Editing a nanobody against a bacterial carbonic anhydrase

Target, a bacterial carbonic anhydrase: MIYDEIDRKMNERTEWVLRRQMGIPNNRKLFVLACMDERLPVEDVLGIGLGDAHIFRNAGGLVTDDVIRSAVLTTRFFGTEEIIIVNHTECGMMSASPDQIMNALQQRVPDLLNGLAVDPLLPEFRLTDMDAYYRWLKMFEDVDQTAEAQIGFLRNHPLIPDHVEIHAYIYEVETGSLRRPHVRLGDRVNTAKAMQQG

Starting nanobody, numbered sequentially along its chain: QVQLQESGGGLVQAGGSLRLSCAASGNISSIYYNGWYRQAPGKEREFVAGITSLKSSYADSVKGRFTISRDNAKNTVYLQMNSLKPEDTAVYYCAAFDDLVQRFYWGQGTQVTVSS

Folding the sequences together gives this model.
């Protein structure tokens, strides 16, 4: 267990002095949202180092409520001027549907349909509200469209300052390459998917 | 599930105005974000304007000249384009993002041509 290794080693660290000298504003004025997937070495992929960014990682690299809270704080109070989103290919958030996840939860949580609050200290969101559930989970099918949508969401959020630059990249786990999202216009692929969903 | 139809494109002189419309139909109750994008021949698609219930945003190249608006009673999104330049010549696409299924829907596009 990792806690045993931590307990044995926790007093052996000596590099804290350098980190202690860093301020809360970071050197690049940068906030990064990235997927928590272990195959994504965020600092290496972006060419950044110690002190260069505030880094947030979650399932999918998705703009959730806590990401919004963190982005507001870093941009309005800690001098951040740039937000970079990193999504990736073969993301676990593309591997199942929201309904498959709900069915699995129902098998393990027998009171789920009795209005379980996701956070009992903020009880307005209940998993019995399927629209809220889908929006909370945010599972997606197309990583490029998801990245584009997340840029649009943050760009149009009134609590994010207008001067903040917002960009997204796709890390290709297959090649180790970093690229911009490809959202194809005039391509029948998007039309076919839309008709399939309708 | 969502169909988008652009209208209002055409040929206009530099300095002129056009108003594009994007009518939405189908299961539109989950559409949170609407946008206008454009693509000139041989160029990549670029963002023009976006709107949600909270705010609108614009590309730097069109700020002060273009206005996006939304009429929820008519399920229609508009792009008012003023002080048009030859550089604005492109096919304009409206887009809608369905927040429930996490998917973009696109119209077929409307041609805007600005002559000098």
């Amino acid at each position: 267990m990792i806690y045993d290794e931590i307990d044995r080693k926790m007093n052996e660290r000596t590099e804290w002095v350098l980190r202690r000298q860093m301020g809360i504003p970071n050197n690049r004025k940068l906030f990064v949202l990235a997927c928590m997937d272990e195959r994504l070495p965020v600092e290496d992929v972006l060419g950044i180092g110690l002190g260069d960014a505030h880094i947030f990682r979650n399932a999918g690299g998705l703009v959730t409520d806590d990401v919004i809270r963190s982005a507001v704080l870093t941009t309005r109070f800690f001098g951040t001027e740039e937000i970079i989103i990193v999504n990736h290919t073969e993301c676990g958030m593309m591997s199942a549907s929201p309904d498959q996840i709900m069915n699995a939860l129902q098998q393990r949580v027998p009171d789920l349909l009795n209005g379980l609050a996701v956070d009992p200290l903020l009880p307005e969101f209940r998993l019995t509200d399927m629209d809220a559930y889908y929006r909370w989970l945010k599972m997606f099918e197309d990583v490029d469209q998801t990245a584009e949508a997340q840029i649009g969401f943050l760009r149009n959020h009134p609590l994010i300052p207008d001067h903040v630059e917002i960009h997204a990249y796709i890390y290709e786990v297959e090649t180790g390459s970093l690229r911009r999202p490809h959202v194809r216009l005039g391509d029948r692929v998007n039309t076919a998917k839309a008709m399939q969903q309708g | 599930q969502v169909q988008l139809q652009e209208s209002g494109g055409g040929l206009v002189q530099a300095g002129g105005s056009l108003r594009l419309s994007c009518a939405a139909s189908g299961n539109i109750s989950s559409i949170y974000y609407n946008g206008w994008y454009r693509q000139a021949p041989g160029k990549e698609r670029e963002f023009v304007a976006g709107i949600t219930s909270l705010k609108s945003s614009y590309a730097d190249s069109v700020k002060g000249r273009f206005t996006i608006s939304r009429d929820n009673a008519k399920n229609t999104v508009y792009l008012q384009m003023n002080s048009l330049k030859p550089e604005d010549t492109a096919v304009y696409y409206c887009a809608a993002f369905d927040d429930l299924v996490q998917r973009f829907y696109w119209g077929q596009g409307t041609q805007v041509t600005v002559s000098s």

All structures and binding effects here were predicted from computer models of the interface, and none was measured.

1. Y33F and F97T together were predicted to make the binder far less potent at binding than the incumbent, here the starting design. Binder Y33 had rested on target G152, and F97 on target A149. Such small residues leave room for a ring to lie against a helix. The candidate could not be placed reliably, so either the missing hydroxyl at 33 or the missing ring at 97 could have been responsible.

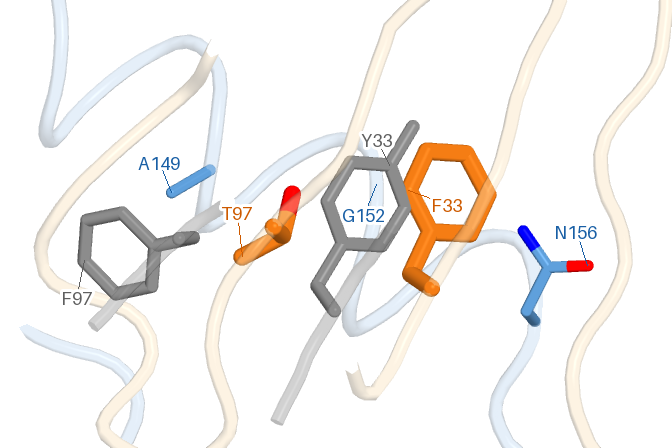
Y33F and F97T, with old side chains in gray, new ones in orange, and target A149, G152 and N156 in blue. These views use one predicted model apiece and draw its polar contacts as dashes; a bond that most other predictions lack is treated as absent in the text.

2. With S56V, L100E and Y105F in place, predicted binding fell steeply, and no dependable pose emerged. Binder L100 had lain against target D131, Y134 and R135, whereas S56 only grazed target N156 and Y105 had no lasting contact. That made L100E the natural suspect, since it would put a negative charge near D131, but it was not tested alone.

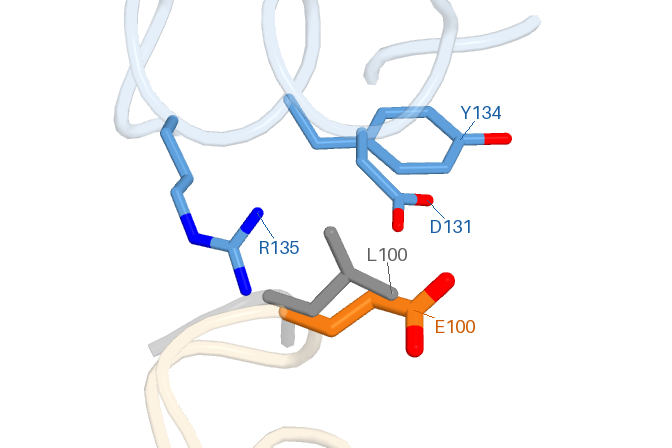
L100E overlaid on the earlier pose, beside target D131, Y134 and R135.

3. The computed effect of D99N and F104Y, judged against the incumbent, was a large reduction in binding. Binder D99 had formed a salt bridge with target R135, which neutral asparagine cannot do. Binder F104 had covered target Q145, E148 and A149, with a backbone hydrogen bond to Q145, and an added hydroxyl may have fitted poorly there. The new pose was too uncertain to separate these explanations.

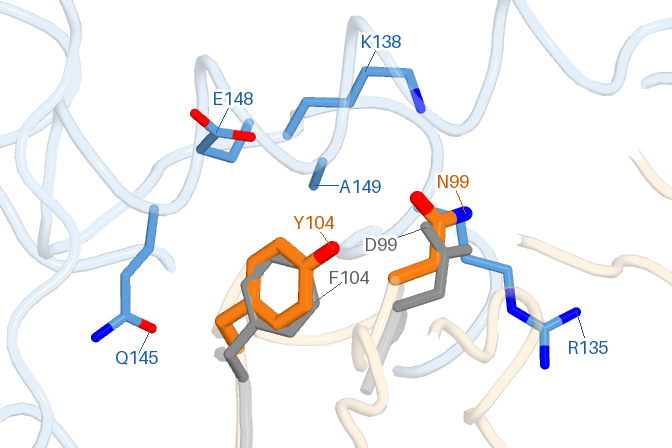
D99N and F104Y with target R135, K138, Q145, E148 and A149.

4. After L100F and Q102I, modelled affinity was greatly reduced, and the binder found no convincing position. Phenylalanine may have been too bulky for the leucine's place on target D131, Y134 and R135. Isoleucine, meanwhile, replaced a flexible polar side chain beside target K138 and F140 with a branched, nonpolar one. The starting design remained the incumbent.

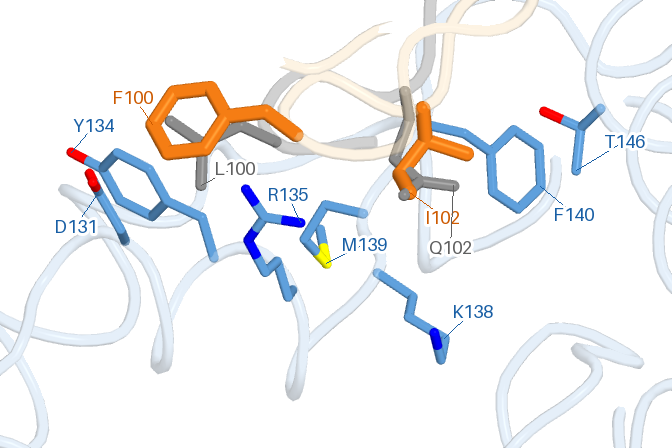
L100F and Q102I with target D131, Y134, R135 and K138 to F140.

5. The binder bearing Y32M, L54W and V101T was predicted to stick better than the incumbent, and replaced it. Binder L54 had reached only target P158, while W54 spread across F153, H157 and P158. A broad indole suits this cluster of rings and plausibly drove the gain, though the edits were not separated. Binder M32 kept only a light touch on target F153, where tyrosine had packed, and T101 newly brushed target M139. Elsewhere, binder T52 gained a hydrogen bond to the target N156 backbone and D99 a salt bridge to target K138, while binder F47 and K55 lost their contacts with target R155.

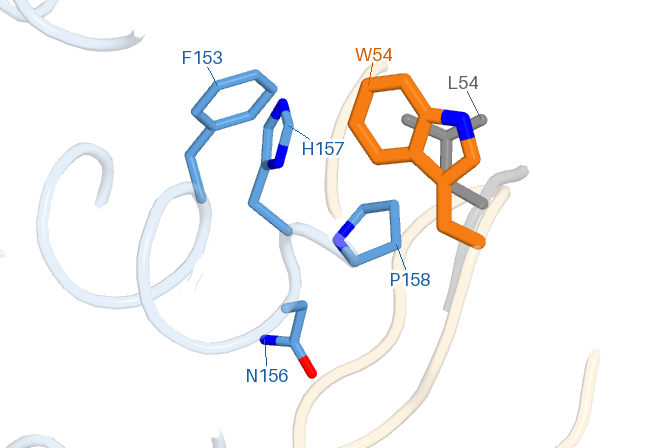
L54W with target F153, N156, H157 and P158.

6. Once F97S and Y105H were made, binding was expected to be much poorer, with no trustworthy pose. Binder Y105 had no stable partner, but F97 had covered target A149. As with threonine earlier, a small polar residue at 97 may have left that nonpolar spot bare.

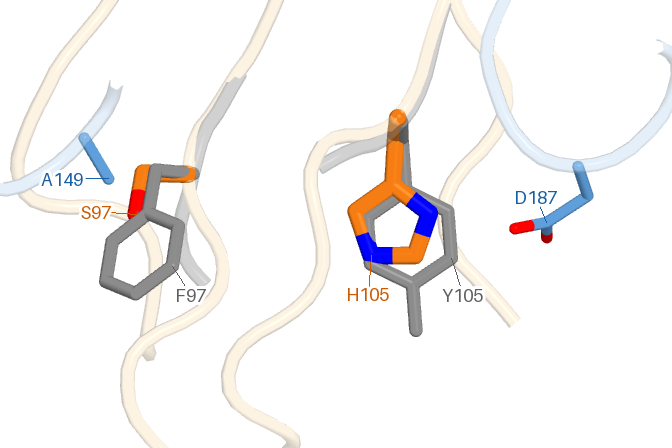
F97S and Y105H overlaid on the earlier pose, with target A149 and D187.

7. K55R, S57D and Y105W rendered the candidate, by prediction, a far weaker binder than the incumbent. Binder K55 had leaned on target N156 and paired with D162, while S57 had touched target R155 and hydrogen-bonded to N156 through both backbone and side chain. Arginine keeps the charge but alters the reach, and aspartate lacks serine's donor hydroxyl, so either could have upset this network. The pose was unresolved, as was any role for the larger ring at 105.

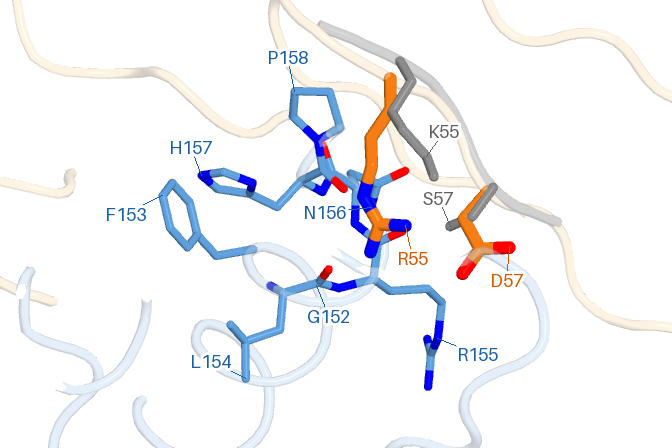
K55R and S57D overlaid on the earlier pose, along target G152 to P158.

8. With S30N and K55I in place, modelled binding dropped sharply, and the complex had no reliable arrangement. Binder S30 had merely skimmed target R135. The likelier cause was K55I, which removed the positive charge that had paired with target D162, although the previous candidate suggested that keeping this charge was no guarantee.

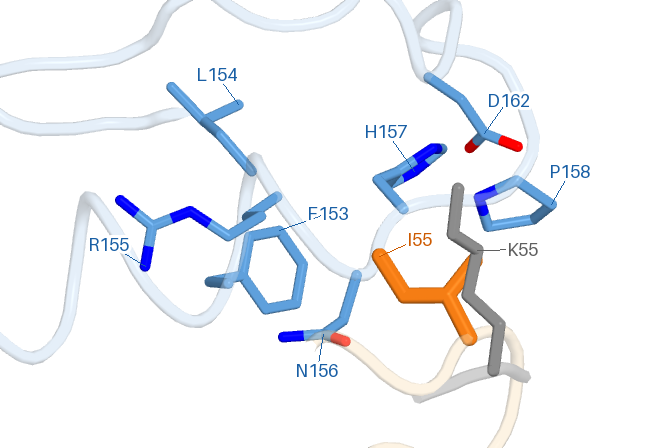
K55I overlaid on the earlier pose, near target R155, N156, P158 and D162.

9. The predicted effect of Q102N and Y105N was a reduction in binding. Binder Q102 had lain along target K138, M139 and F140. The shorter N102 hydrogen-bonded to the M139 backbone and still met F140, but no longer reached K138, and binder D99 also lost its salt bridge to that lysine. Position 105 made no steady contact before or after. The new hydrogen bond apparently did not repay the losses.

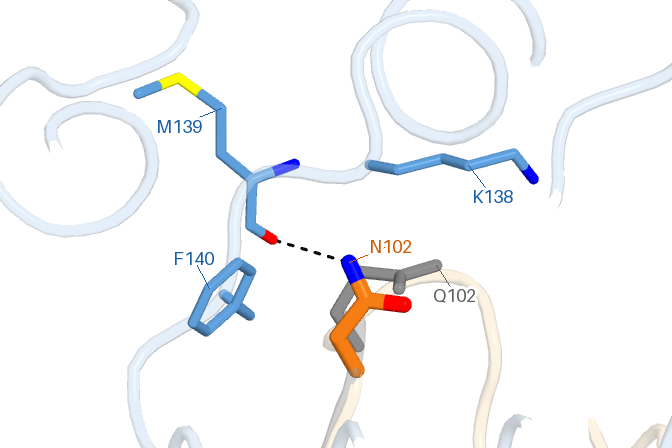
Q102N with target K138, M139 and F140.

10. After G50L and F104N, computed affinity was much reduced, and the binder's placement was uncertain. Binder G50 had sat just within reach of target N156, where leucine might have crowded its neighbours. Asparagine at 104 gave up the flat ring that had covered target Q145, E148 and A149. Either change could have been costly.

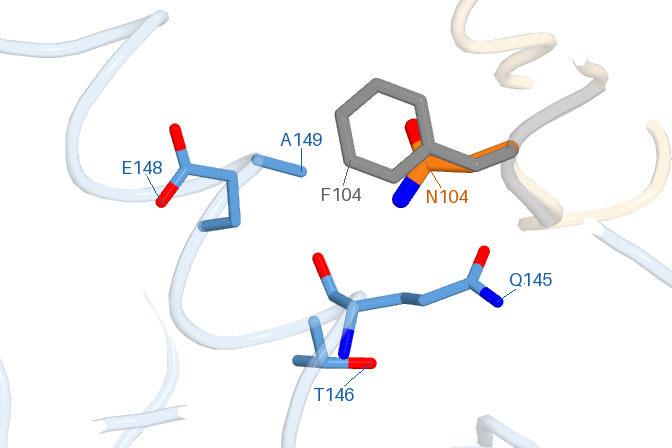
F104N overlaid on the earlier pose, with target Q145, T146, E148 and A149.

11. The candidate carrying I28T and S53A was modelled as holding the target better, and became the incumbent. Neither binder position made steady contact with the target before or after, and binder F104 lost its backbone hydrogen bond to target Q145. The contacts did not explain this gain.

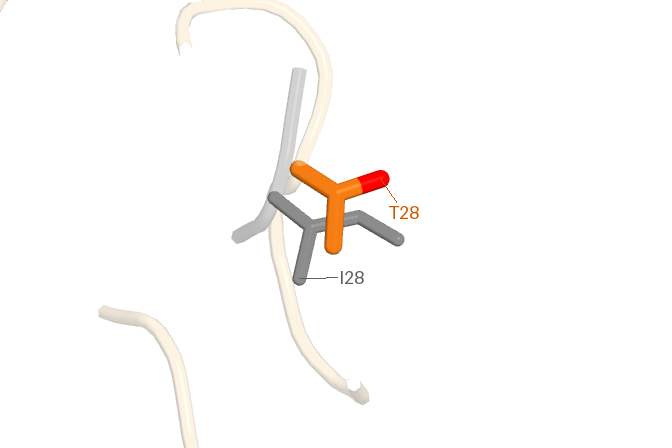
I28T, with no target residue near enough to be drawn.

12. With W54I and Q102W made, the expectation was much poorer binding, and no credible pose appeared. Isoleucine probably could not span target F153, H157 and P158 as binder W54 had. Tryptophan at 102 may also have been too large for glutamine's place along the target loop from K138 to F140.

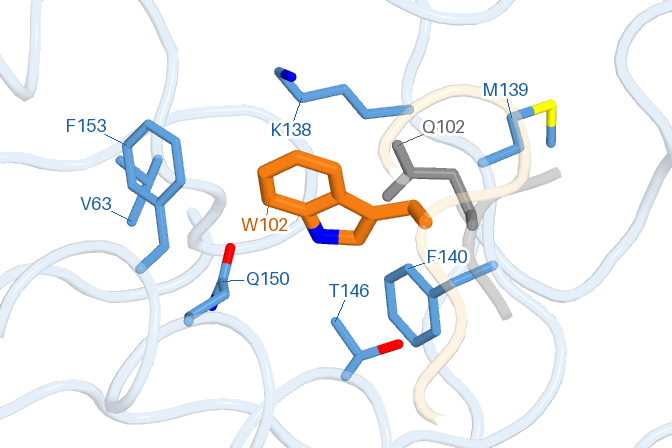
Q102W with target K138, M139, F140, T146 and F153.

13. F97W and D98S were predicted to make the binder more potent at binding, and both were carried forward. Binder W97 kept the contact with target A149 and extended to T146, about one helical turn away. Position 98 had no steady contact in either form, and binder D99 lost its salt bridge to target K138. Wider coverage of the helix was a plausible reason for the gain, consistent with the poor showing of smaller residues at 97, but D98S may have contributed.

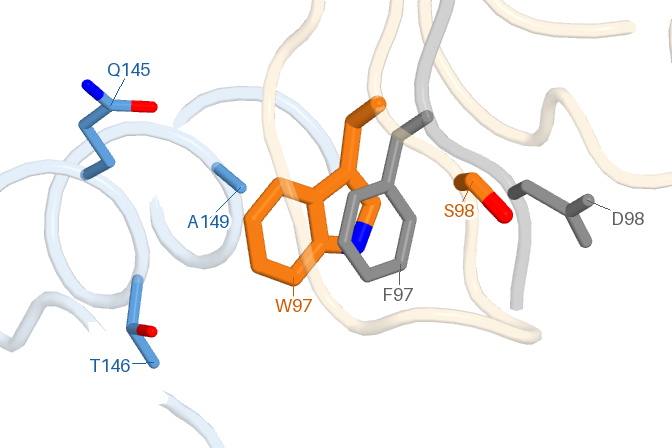
F97W and D98S with target Q145, T146 and A149.

14. With S57D, R103Y and F104N in place, computed binding fell a long way, leaving no dependable pose. These edits altered binder S57, which had hydrogen-bonded to target N156, removed the charge paired with target E141, and took away the ring on target Q145, E148 and A149. S57D and F104N had each appeared in an earlier losing candidate, but never alone.

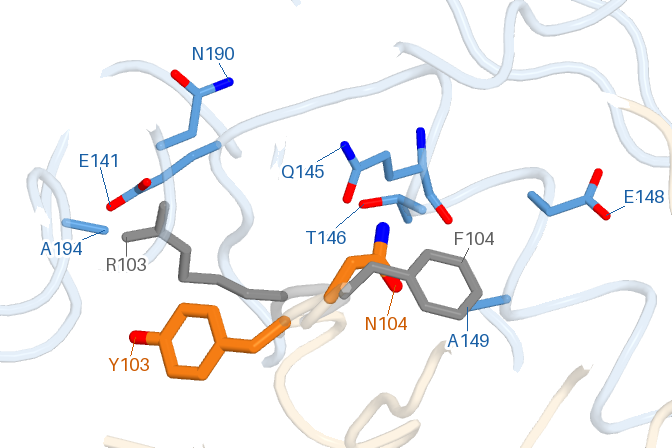
R103Y and F104N overlaid on the earlier pose, with target E141, Q145, E148 and A149.

15. Judged against the incumbent, the modelled effect of M32Y, N34D and W54G was a large loss of binding. Glycine gave up the tryptophan's hold on target F153, H157 and P158, while position 34 remained without a steady partner. Binder Y32 settled back onto target F153, K55 gained hydrogen bonds to the backbone of target H157 and I160, and W97 reached target Q145. These additions did not rescue the candidate, which suggested that the ring at 54 mattered more, though the new charge at 34 could also have hurt.

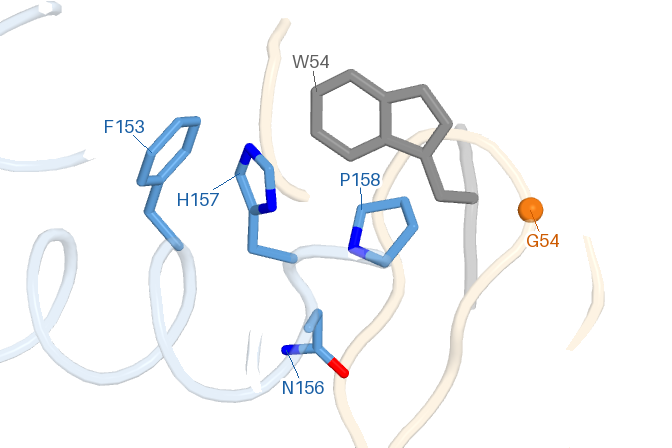
W54G with target F153, N156, H157 and P158.

16. After W54L and W97F, predicted affinity was greatly reduced. Both edits restored starting residues, and the contacts shrank accordingly: binder L54 met only target P158, and F97 only target A149. Binder R45 gained a hydrogen bond to the target V183 backbone, which did not compensate. This was the clearest evidence for the tryptophans as a pair, although it did not reveal the share of each.

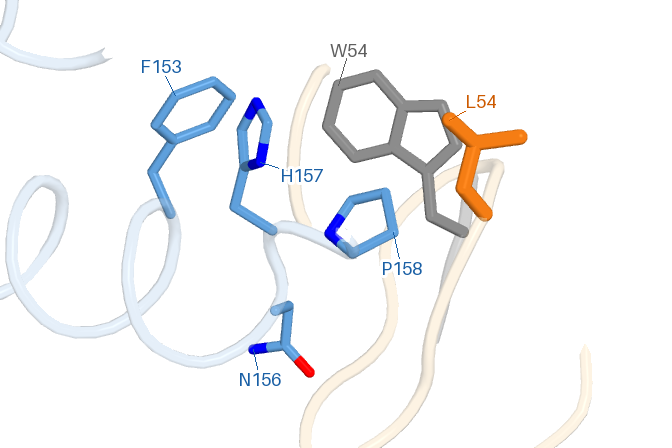
W54L with target F153, N156, H157 and P158.

17. The binder bearing W97Q, L100Y and R103F was expected to stick far worse than the incumbent, and could not be positioned with confidence. It gave up the indole on target T146 and A149, enlarged the side chain against target D131 and Y134, and lost the charge that had paired with target E141. Any of these could have contributed.

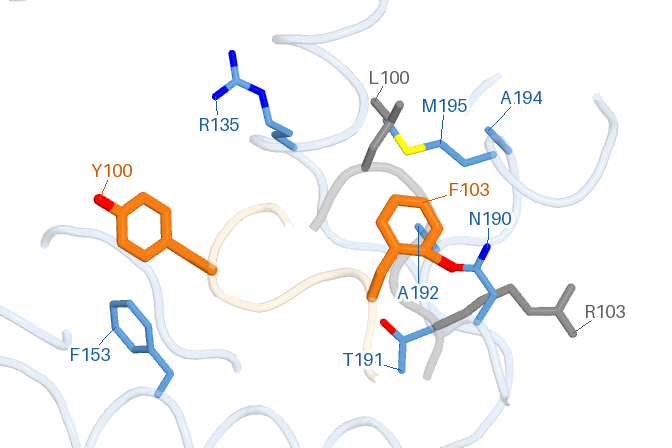
L100Y and R103F with target R135, F153, N190, A194 and M195.

The best design overall was candidate 13: QVQLQESGGGLVQAGGSLRLSCAASGNTSSIMYNGWYRQAPGKEREFVAGITAWKSSYADSVKGRFTISRDNAKNTVYLQMNSLKPEDTAVYYCAAWSDLTQRFYWGQGTQVTVSS

It carried I28T, Y32M, S53A, L54W, F97W, D98S and V101T. Its predicted binding was far better than that of the starting design, and its interface was modelled with confidence.

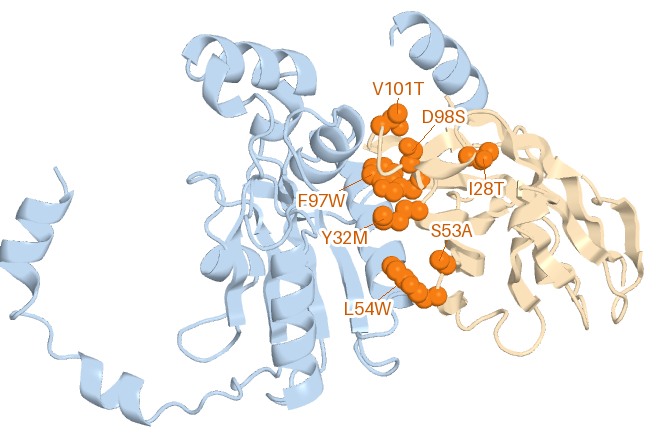
The final complex, with the target in pale blue, the binder in pale orange, and side chains that differ from the start as orange spheres.

The predictions favored broad aromatic side chains at binder positions 54 and 97: tryptophan across target F153, H157 and P158, and tryptophan on target T146 and A149. Other rings lined the same helix, with binder F104 on target Q145, E148 and A149, and binder Y33 on target G152. The framework, left unedited, also took part. Binder Y37 hydrogen-bonded to target E148, and binder Q39, R45 and W106 met the target loop from V183 to L185.

Around those rings, the favored design kept complementary charges, pairing binder K55, D99 and R103 with target D162, R135 and E141, respectively. It also kept small polar residues, binder T52 and S57, hydrogen-bonded to target N156. A leucine at 100 lay on target D131 and Y134, and a glutamine at 102 ran along target K138 to F140.

The predictions disfavored candidates that shrank binder 54 or 97, replaced F104, L100 or Q102, put aspartate at 57, or removed those paired charges. Every candidate combined edits, so each single-position preference is an inference, and the best supported choice is to keep both tryptophans.